# Mutating a nanobody against CbiX

The target was the cobalamin biosynthesis protein CbiX from Arcobacteraceae, possibly a single domain of it.

Target sequence: MNSLILIAHGSRVEDSNNEVVSLIKRLKDKNKDENLCISYAFLELAEPSIEHSIKEQIKKGCKKIILLPYFLAQGKHVKVDIPNEINKYKDLHKNIEFVLLPHLGANDMIIDLILSNAKGKI

Starting nanobody, numbered sequentially: QVQLQESGGGLVQAGGSLRLSCAASGRTSGIVIMGWFRQAPGKEREFVAAVDWVADITYNADSVKGRFTISRDNAKNTVSLQMNSLKPEDTAVYYCAAGSRNRRVREFADYWGQGTQVTVSS

Predicted structure:
């Protein structure tokens, strides 16, 4: 069983965090892979934490945990904080495969998305 | 909008077990978290356990960790609390709770059940 964890920054503004929750609900509804669990975590200010989310996936029996930073730009959180957090759990759980993907904004499909959005308005 | 119905409370001897259930009805599609709080006489209501319905992640208060297990039955919109190794200090009214927004896990409740008494005798 594989797990995908979307990592968002977290916010004191509840509506911001609830946008992430809604996104995950929609991802789960669209997902057709029965061997893929989809979940989320927050880096700070909201629950679940990255640590808690990872522990719960391991408890479910997931052997591969894929982490996707839900960030548009590569700041300190993407470059340093998230990788350092994940490396800690790699060392603790050597029987689990951890895959840290590039942040969402690094995917070239973002270019097509931006252009498509603008084209619908012009 | 959401109605919560608890069942399974009662009197049990110390060291015994009890299983609480809570069924949600009404507009349940907006629920993102369900769980249990308890209130002993003369004390404030305290968090016991919760299930994040979106991430399928569980949370437990430290005081019940290892003894209580919360679980969800998605087909029935039901959460259950299996309480093992019960102690006299677990005596309380147990309230089912549900929330429609991501919040701190100890403060998630927007909707409350009527409560069910659990009494643990020496």
């Amino acid at each position: 069983m594989n797990s995908l964890i979307l990592i968002a920054h977290g916010s004191r503004v509840e509506d911001s965090n609830n946008e992430v929750v809604s996104l995950i609900k929609r991802l789960k509804d669209k997902n057709k892979d029965e061997n893929l669990c989809i979940s989320y975590a927050f880096l700070e200010l909201a629950e679940p934490s990255i640590e808690h989310s990872i522990k719960e996936q391991i408890k479910k029996g997931c052997k591969k945990i894929i982490l996707l930073p839900y960030f548009l730009a590569q700041g300190k959180h993407v470059k340093v904080d998230i990788p350092n957090e994940i490396n800690k759990y790699k060392d603790l759980h050597k029987n689990i495969e951890f895959v840290l993907l590039p942040h969402l904004g690094a995917n070239d499909m973002i270019i097509d998305l931006i252009l498509s959005n603008a084209k619908g308005k012009i | 909008q959401v109605q919560l119905q608890e069942s399974g409370g009662g009197l049990v001897q110390a060291g015994g077990s009890l299983r609480l259930s809570c069924a949600a009805s009404g507009r349940t599609s907006g629920i993102v978290i369900m769980g249990w709080f308890r209130q002993a006489p003369g004390k404030e209501r305290e968090f016991v356990a919760a299930v994040d319905w979106v991430a399928d992640i569980t949370y437990n208060a430290d005081s019940v960790k290892g003894r209580f297990t919360i679980s969800r039955d998605n087909a029935k919109n039901t959460v259950s609390l299996q309480m093992n190794s019960l102690k006299p200090e677990d005596t309380a009214v147990y309230y089912c709770a549900a929330g429609s927004r991501n919040r701190r896990v100890r403060e998630f409740a927007d909707y409350w059940g009527q409560g069910t008494q659990v009494t643990v005798s020496s």

All structures and effects on binding were computed, not measured.

## CDR2 and its neighbouring loops

Trial 1 made Asp52Gln and Val54Ile in the binder's CDR2. Asp52 had hydrogen-bonded to target Tyr40, while Val54 nestled among target Val21, Ile24, Lys25 and Tyr40. Were the binder to take on both, the predicted result would be weaker binding, so the starting design remained the incumbent. Gln52 kept the hydrogen bond, but Ile54 lost Tyr40, perhaps because the larger side chain fitted this niche poorly.

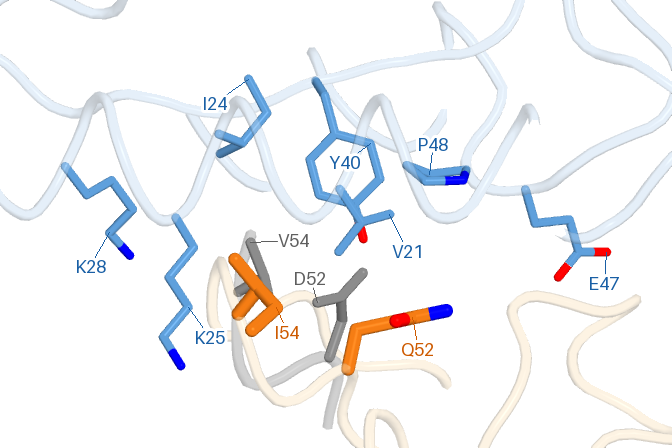
Val54Ile and Asp52Gln near target Val21, Ile24, Lys25 and Tyr40, with old side chains gray, new ones orange and target residues blue. The close-ups each come from a single predicted structure, whose polar contacts are dashed; the description keeps to bonds found in a majority of the models.

Trial 2, Tyr59Arg, replaced a CDR2 ring that rested against target His52. It yielded a binder predicted to grip far less firmly than the incumbent. No reliable binding mode emerged, suggesting that a flexible, charged chain could not stand in for an aromatic face.

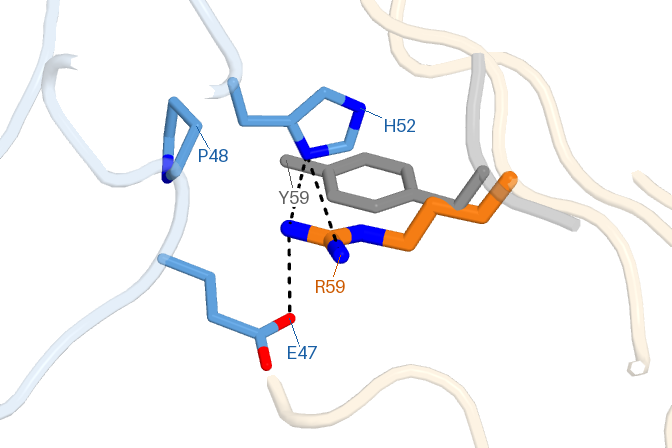
Tyr59Arg beside target Glu47, Pro48 and His52.

Trial 3 combined Val32Pro, Tyr59Trp and Arg101Leu. Val32 in CDR1 had touched target Val21, Tyr59 had met target His52, and Arg101 in CDR3 had formed salt bridges with target Glu14 and Asp15. The predicted verdict was a regression. Pro32 and Trp59 retained their partners, while Leu101 traded the salt bridges for target Val21, Tyr40 and Phe42. Binder Asn102 lost its hold on target Asn18 and Val21, so a rearranged CDR3 may have been the cost.

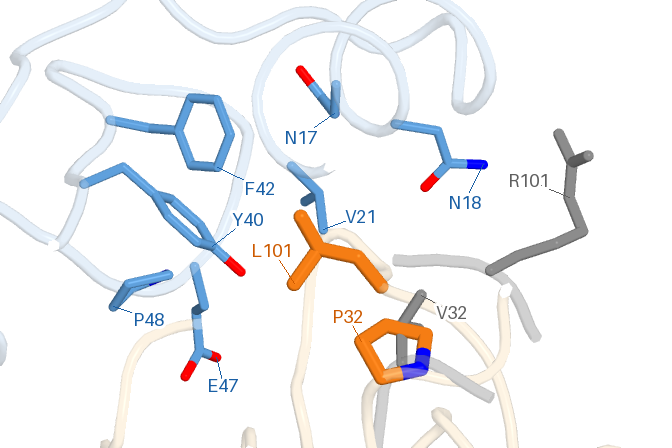
Arg101Leu and Val32Pro near target Val21, Tyr40 and Phe42, with the old binder laid onto the new pose.

## CDR3 and the target's Glu14 helix

Trial 4 paired Asp52Gln, at the hydrogen bond to target Tyr40, with Asn102Gly. Asn102 had lain against target Val21 and hydrogen-bonded to target Asn18 and the Glu47 backbone. The binder's modelled grip was greatly loosened, and its placement became uncertain. Gln52 had allowed a defined complex in trial 1, so suspicion fell on glycine, which removes a side chain and makes a loop more flexible.

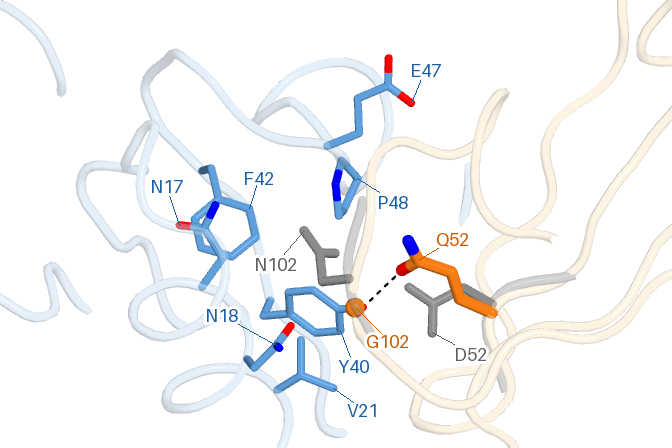
Asn102Gly and Asp52Gln near target Asn18, Val21, Tyr40 and Glu47.

Trial 5 changed the same asparagine with Asn102Leu and added Arg104Glu, at a position with no steady target contact. With both, the binder was expected to bind better, and it became the incumbent. Leu102 reached target Phe42, and its backbone hydrogen-bonded to target Glu14 and the Glu47 backbone. Glu104 sat near the like charge of target Glu47, so leucine's nonpolar contact seemed the likelier benefit.

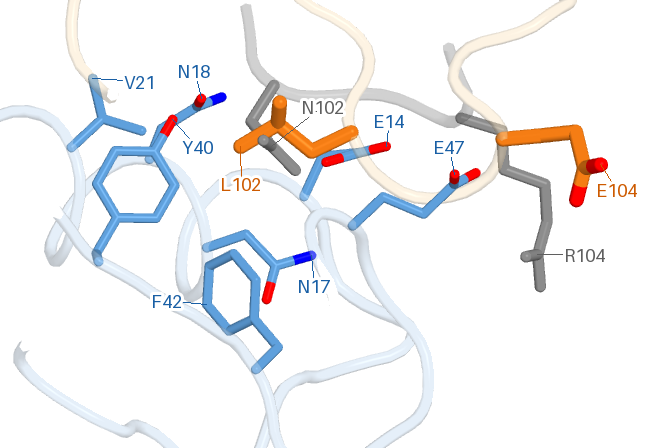
Asn102Leu and Arg104Glu near target Glu14, Phe42 and Glu47.

Trial 6 made Ser29Thr, where the binder's backbone bonded to target Lys25, and Leu102Ile, at the contact with target Phe42. This yielded a less firm predicted grip than the incumbent's. Thr29 kept its bond, but Ile102 left Phe42 and both of leucine's hydrogen bonds for target Asn18 and Val21. Shape probably mattered here, since isoleucine is similarly hydrophobic but branches closer to the backbone.

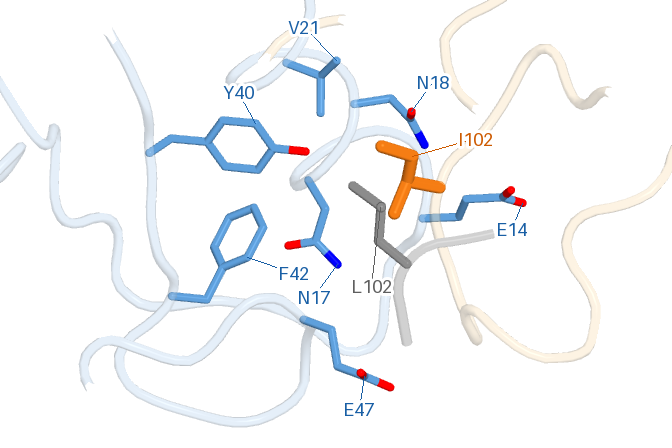
Leu102Ile among target Glu14, Asn18, Val21, Phe42 and Glu47.

Trial 7 was Arg101Ala alone, removing an arginine that by then only grazed target Glu14. The computed result was a step back from the incumbent. Ala101 merely brushed target Asn18. These contacts did not explain the loss, though positive charge near an acidic patch may have helped at a distance.

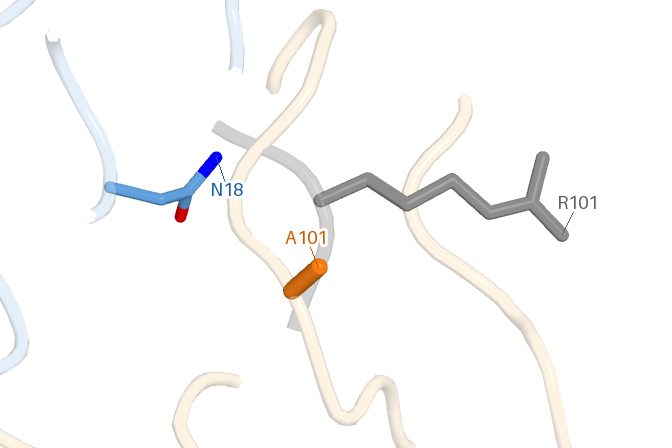
Arg101Ala beside target Asn18, with the old binder laid onto the new pose.

## Around the target's Tyr40, Pro48 and His52

Trial 8 brought Gly30Asp, Ile57Val and Gly99Ser. Neither glycine had a steady partner, while Ile57 lay against target Pro48, His52, Ser53 and Glu56. The binder's predicted grip was tightened, and all three mutations were carried forward. Val57 kept every partner but Ser53, Asp30 skimmed target Lys25, and Ser99 made no lasting contact. Binder Asp56 and Arg106 gained salt bridges to target Lys28 and Glu47, respectively. A better overall seating may have been responsible, but no single mutation could be credited.

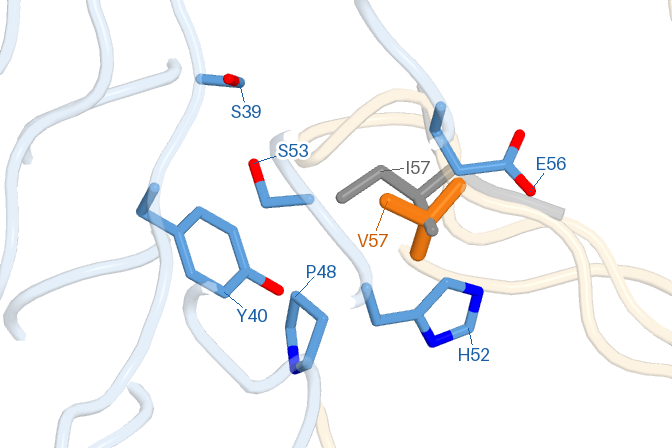
Ile57Val near target Pro48, His52, Ser53 and Glu56.

Trial 9 made Ala55Ser, Arg101Gly and Val105Ile. Ala55 had touched target Tyr40 and Pro48, Arg101 now paired with target Asp15 and leaned on Asn18, and Val105 met target Glu47. Adopting them would, by prediction, bring a large loss of binding. Ser55 gained a backbone bond to target Ser39 but lost Pro48, Gly101 and Ile105 hardly reached the target, and binder Asp56 lost its salt bridge. Several weakened contacts probably added up.

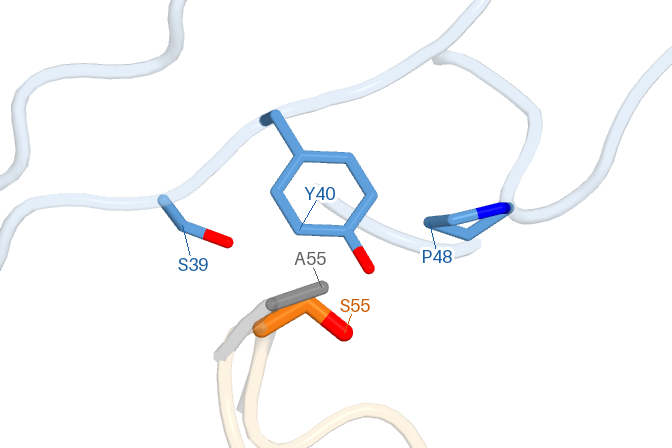
Ala55Ser beside target Ser39, Tyr40 and Pro48.

Trial 10 introduced Asp30Trp, Val54Phe and Arg106Tyr. Asp30 had skimmed target Lys25, Val54 filled the niche between target Ile24 and Tyr40, and Arg106 paired with target Glu47. The resulting binder was predicted to hold far less firmly, with no dependable pose. Crowding at position 54 would agree with trial 1, although either of the other aromatic additions could have contributed.

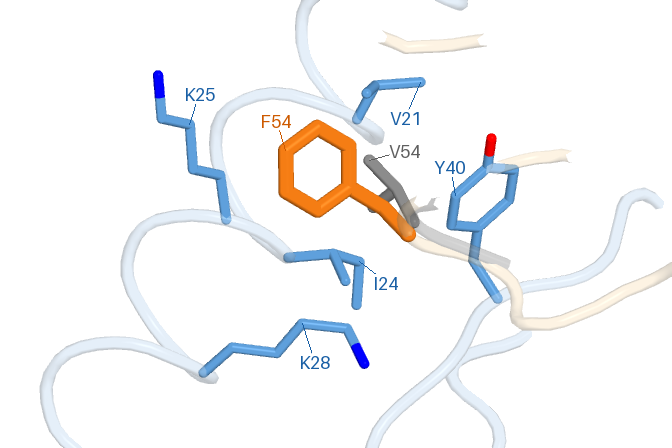
Val54Phe among target Val21, Ile24, Lys25, Lys28 and Tyr40.

Trial 11, Thr58Leu, changed a residue that hydrogen-bonded to target Glu56 and, through its backbone, to target His52. Predicted binding showed essentially no change, and the incumbent stayed. Leu58 kept the backbone bond and rested against Glu56, suggesting that the threonine hydroxyl was dispensable.

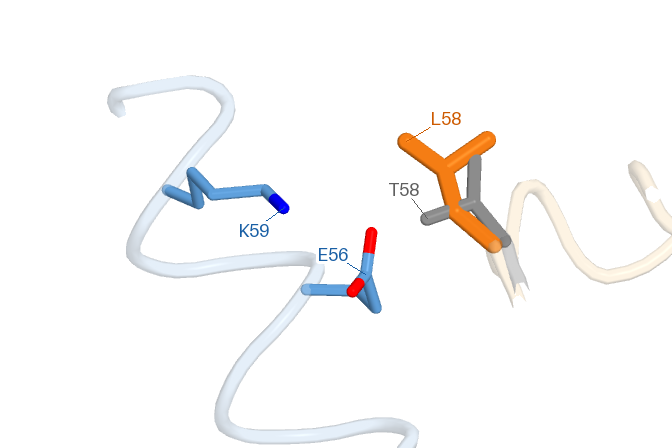
Thr58Leu beside target Glu56 and Lys59.

Trial 12 combined Val57Ile, beside target Pro48, His52 and Glu56, with Arg101Leu and Arg106Ala, which replaced the partners of target Asp15 and Glu47. The computed grip was sharply loosened. Ile57 regained target Ser53, Leu101 touched only target Asn18, and Ala106 found no steady partner. Isoleucine had served in earlier incumbents, so losing both arginines seemed the larger problem.

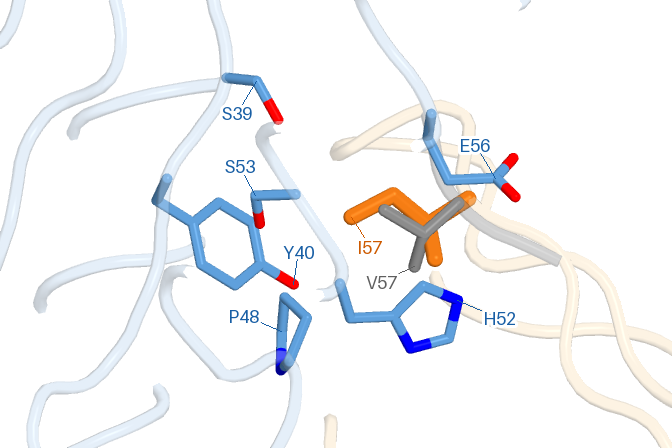
Val57Ile near target Pro48, His52, Ser53 and Glu56.

## The target's Glu47 loop and the flanking helices

Trial 13, Glu104Arg, reversed a charge lying close to target Glu47. Were the binder to take it on, predicted binding would stay about the same, so Glu104 was retained. Arg104 only brushed target Glu14, and binder Arg106 lost its bridge to Glu47. Relieved repulsion may have offset that loss. The result also pointed to Leu102 as the source of the gain in trial 5.

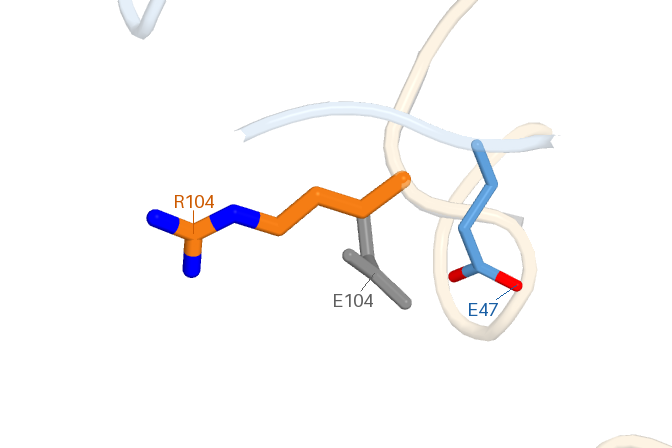
Glu104Arg beside target Glu47.

Trial 14 made Val32Thr, at the contact with target Val21, and Tyr59Val, whose ring now lay against target Glu47 and His52. The pair yielded a far weaker modelled grip, and the complex could not be placed reliably. Removing the aromatic ring echoed trial 2, though a hydroxyl beside nonpolar Val21 may also have hurt.

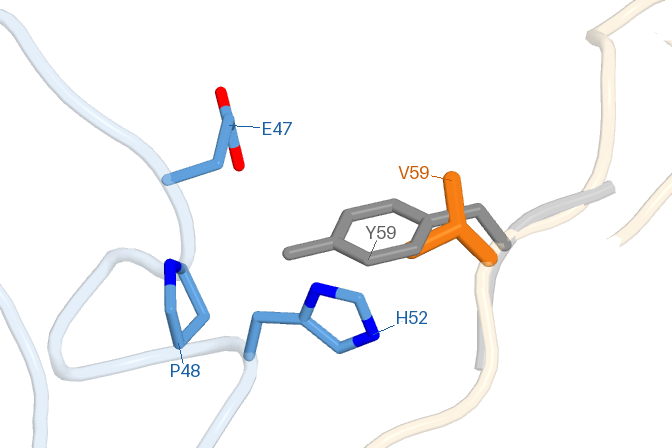
Tyr59Val near target Glu47, Pro48 and His52.

Trial 15 made Val57Met, Arg101Leu and Arg103Leu. Val57 had touched target Pro48, His52 and Glu56, and the arginines had bridged to target Asp15 and Glu14, respectively. The prediction was a steep regression, without a trustworthy pose. Stripping positive charge from opposite an acidic patch was a plausible cause, but the longer methionine could not be ruled out.

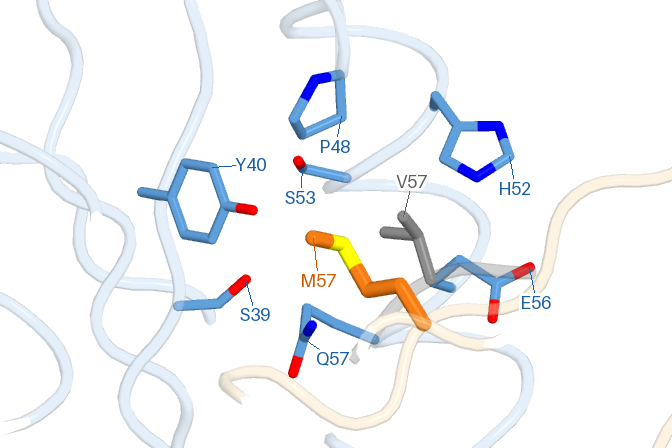
Val57Met near target Pro48, His52, Ser53 and Glu56.

Trial 16 applied Arg101Leu and Arg106Leu to the residues paired with target Asp15 and Glu47. The expected grip was greatly loosened, and no convincing complex formed. Position 57 was untouched this time, strengthening the inference from trial 12 that these arginines mattered together. Leucine offers nothing to balance a carboxylate's charge.

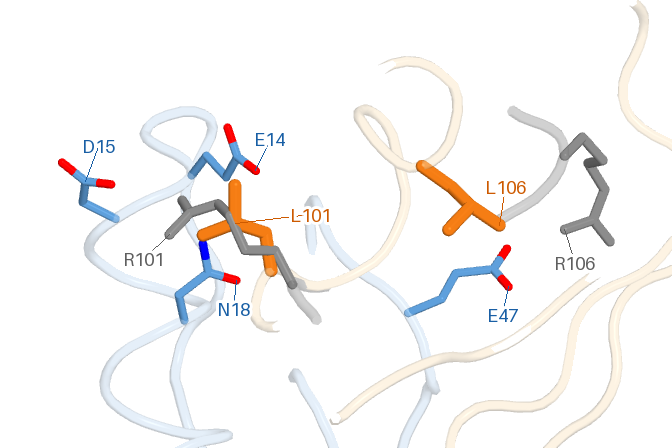
Arg101Leu and Arg106Leu near target Glu14, Asp15, Asn18 and Glu47.

Trial 17 tested Val32Pro alone, at the CDR1 contact with target Val21. With it, the predicted result was improved binding, and the mutation was kept. Pro32 still touched Val21, while binder Ser100 gained a backbone bond to target Asn18 and Leu102 reached target Asn17, although Arg101 lost its contacts. Proline may have stiffened CDR1 and helped seat CDR3. The setback in trial 3 therefore probably came from the accompanying mutations or the earlier background.

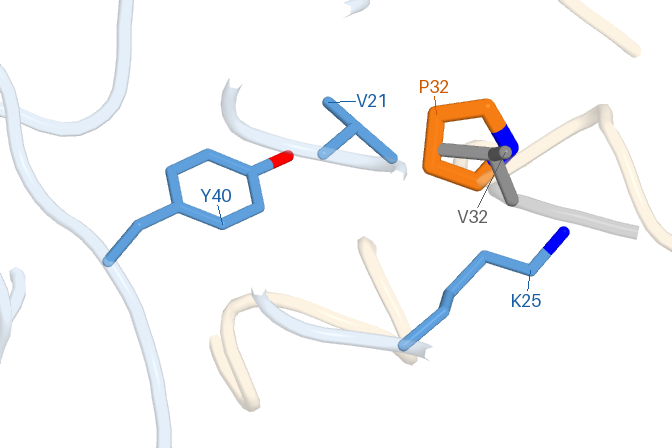
Val32Pro near target Val21, Lys25 and Tyr40.

## The complete interface

The best design carried Gly30Asp, Val32Pro, Ile57Val, Gly99Ser, Asn102Leu and Arg104Glu. It was predicted to bind far better than the start, with a confidently modelled interface.

Final sequence: QVQLQESGGGLVQAGGSLRLSCAASGRTSDIPIMGWFRQAPGKEREFVAAVDWVADVTYNADSVKGRFTISRDNAKNTVSLQMNSLKPEDTAVYYCAASSRLREVREFADYWGQGTQVTVSS

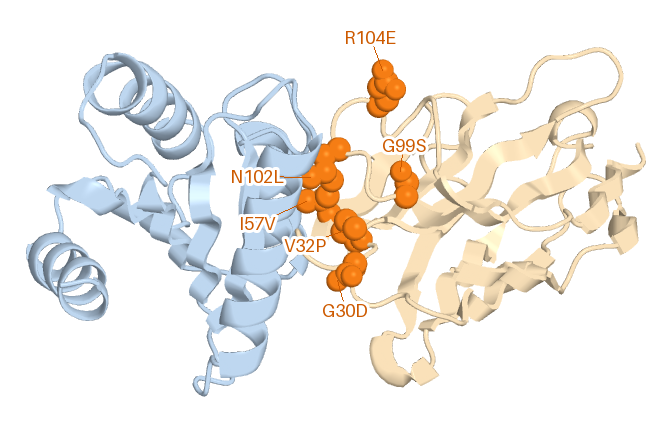
The whole final complex, with the target pale blue, the binder pale orange and side chains that differ from the start as orange spheres.

The predictions favored well-fitted nonpolar side chains against the target's Val21, Ile24, Tyr40 and Phe42. On the binder, that meant proline at 32, valine at 54 and leucine at 102, whose backbone also bonded to target Glu14 and Glu47. Compact Ala55 and Val57 covered target Pro48, and Tyr59 offered an aromatic face to target His52.

Around these contacts, the predictions favored complementary charge. Binder Asp30 paired with target Lys25, and Asp56 with target Lys28 and Lys60, while Asp52 hydrogen-bonded to target Tyr40. On the acidic side, binder Arg103 lay against target Glu14 and Arg106 paired with target Glu47. Every design that replaced Arg101 fared worse, even though it held no steady contact in the final model. Positions 58 and 104 tolerated the alternatives tried.

The predictions argued against arginine at binder position 59 and against replacing the CDR3 arginines at 101, 103 and 106 with uncharged residues, especially in pairs. On evidence from combined mutations only, they also disfavored valine at 59, larger side chains at 54, and glycine or isoleucine at 102.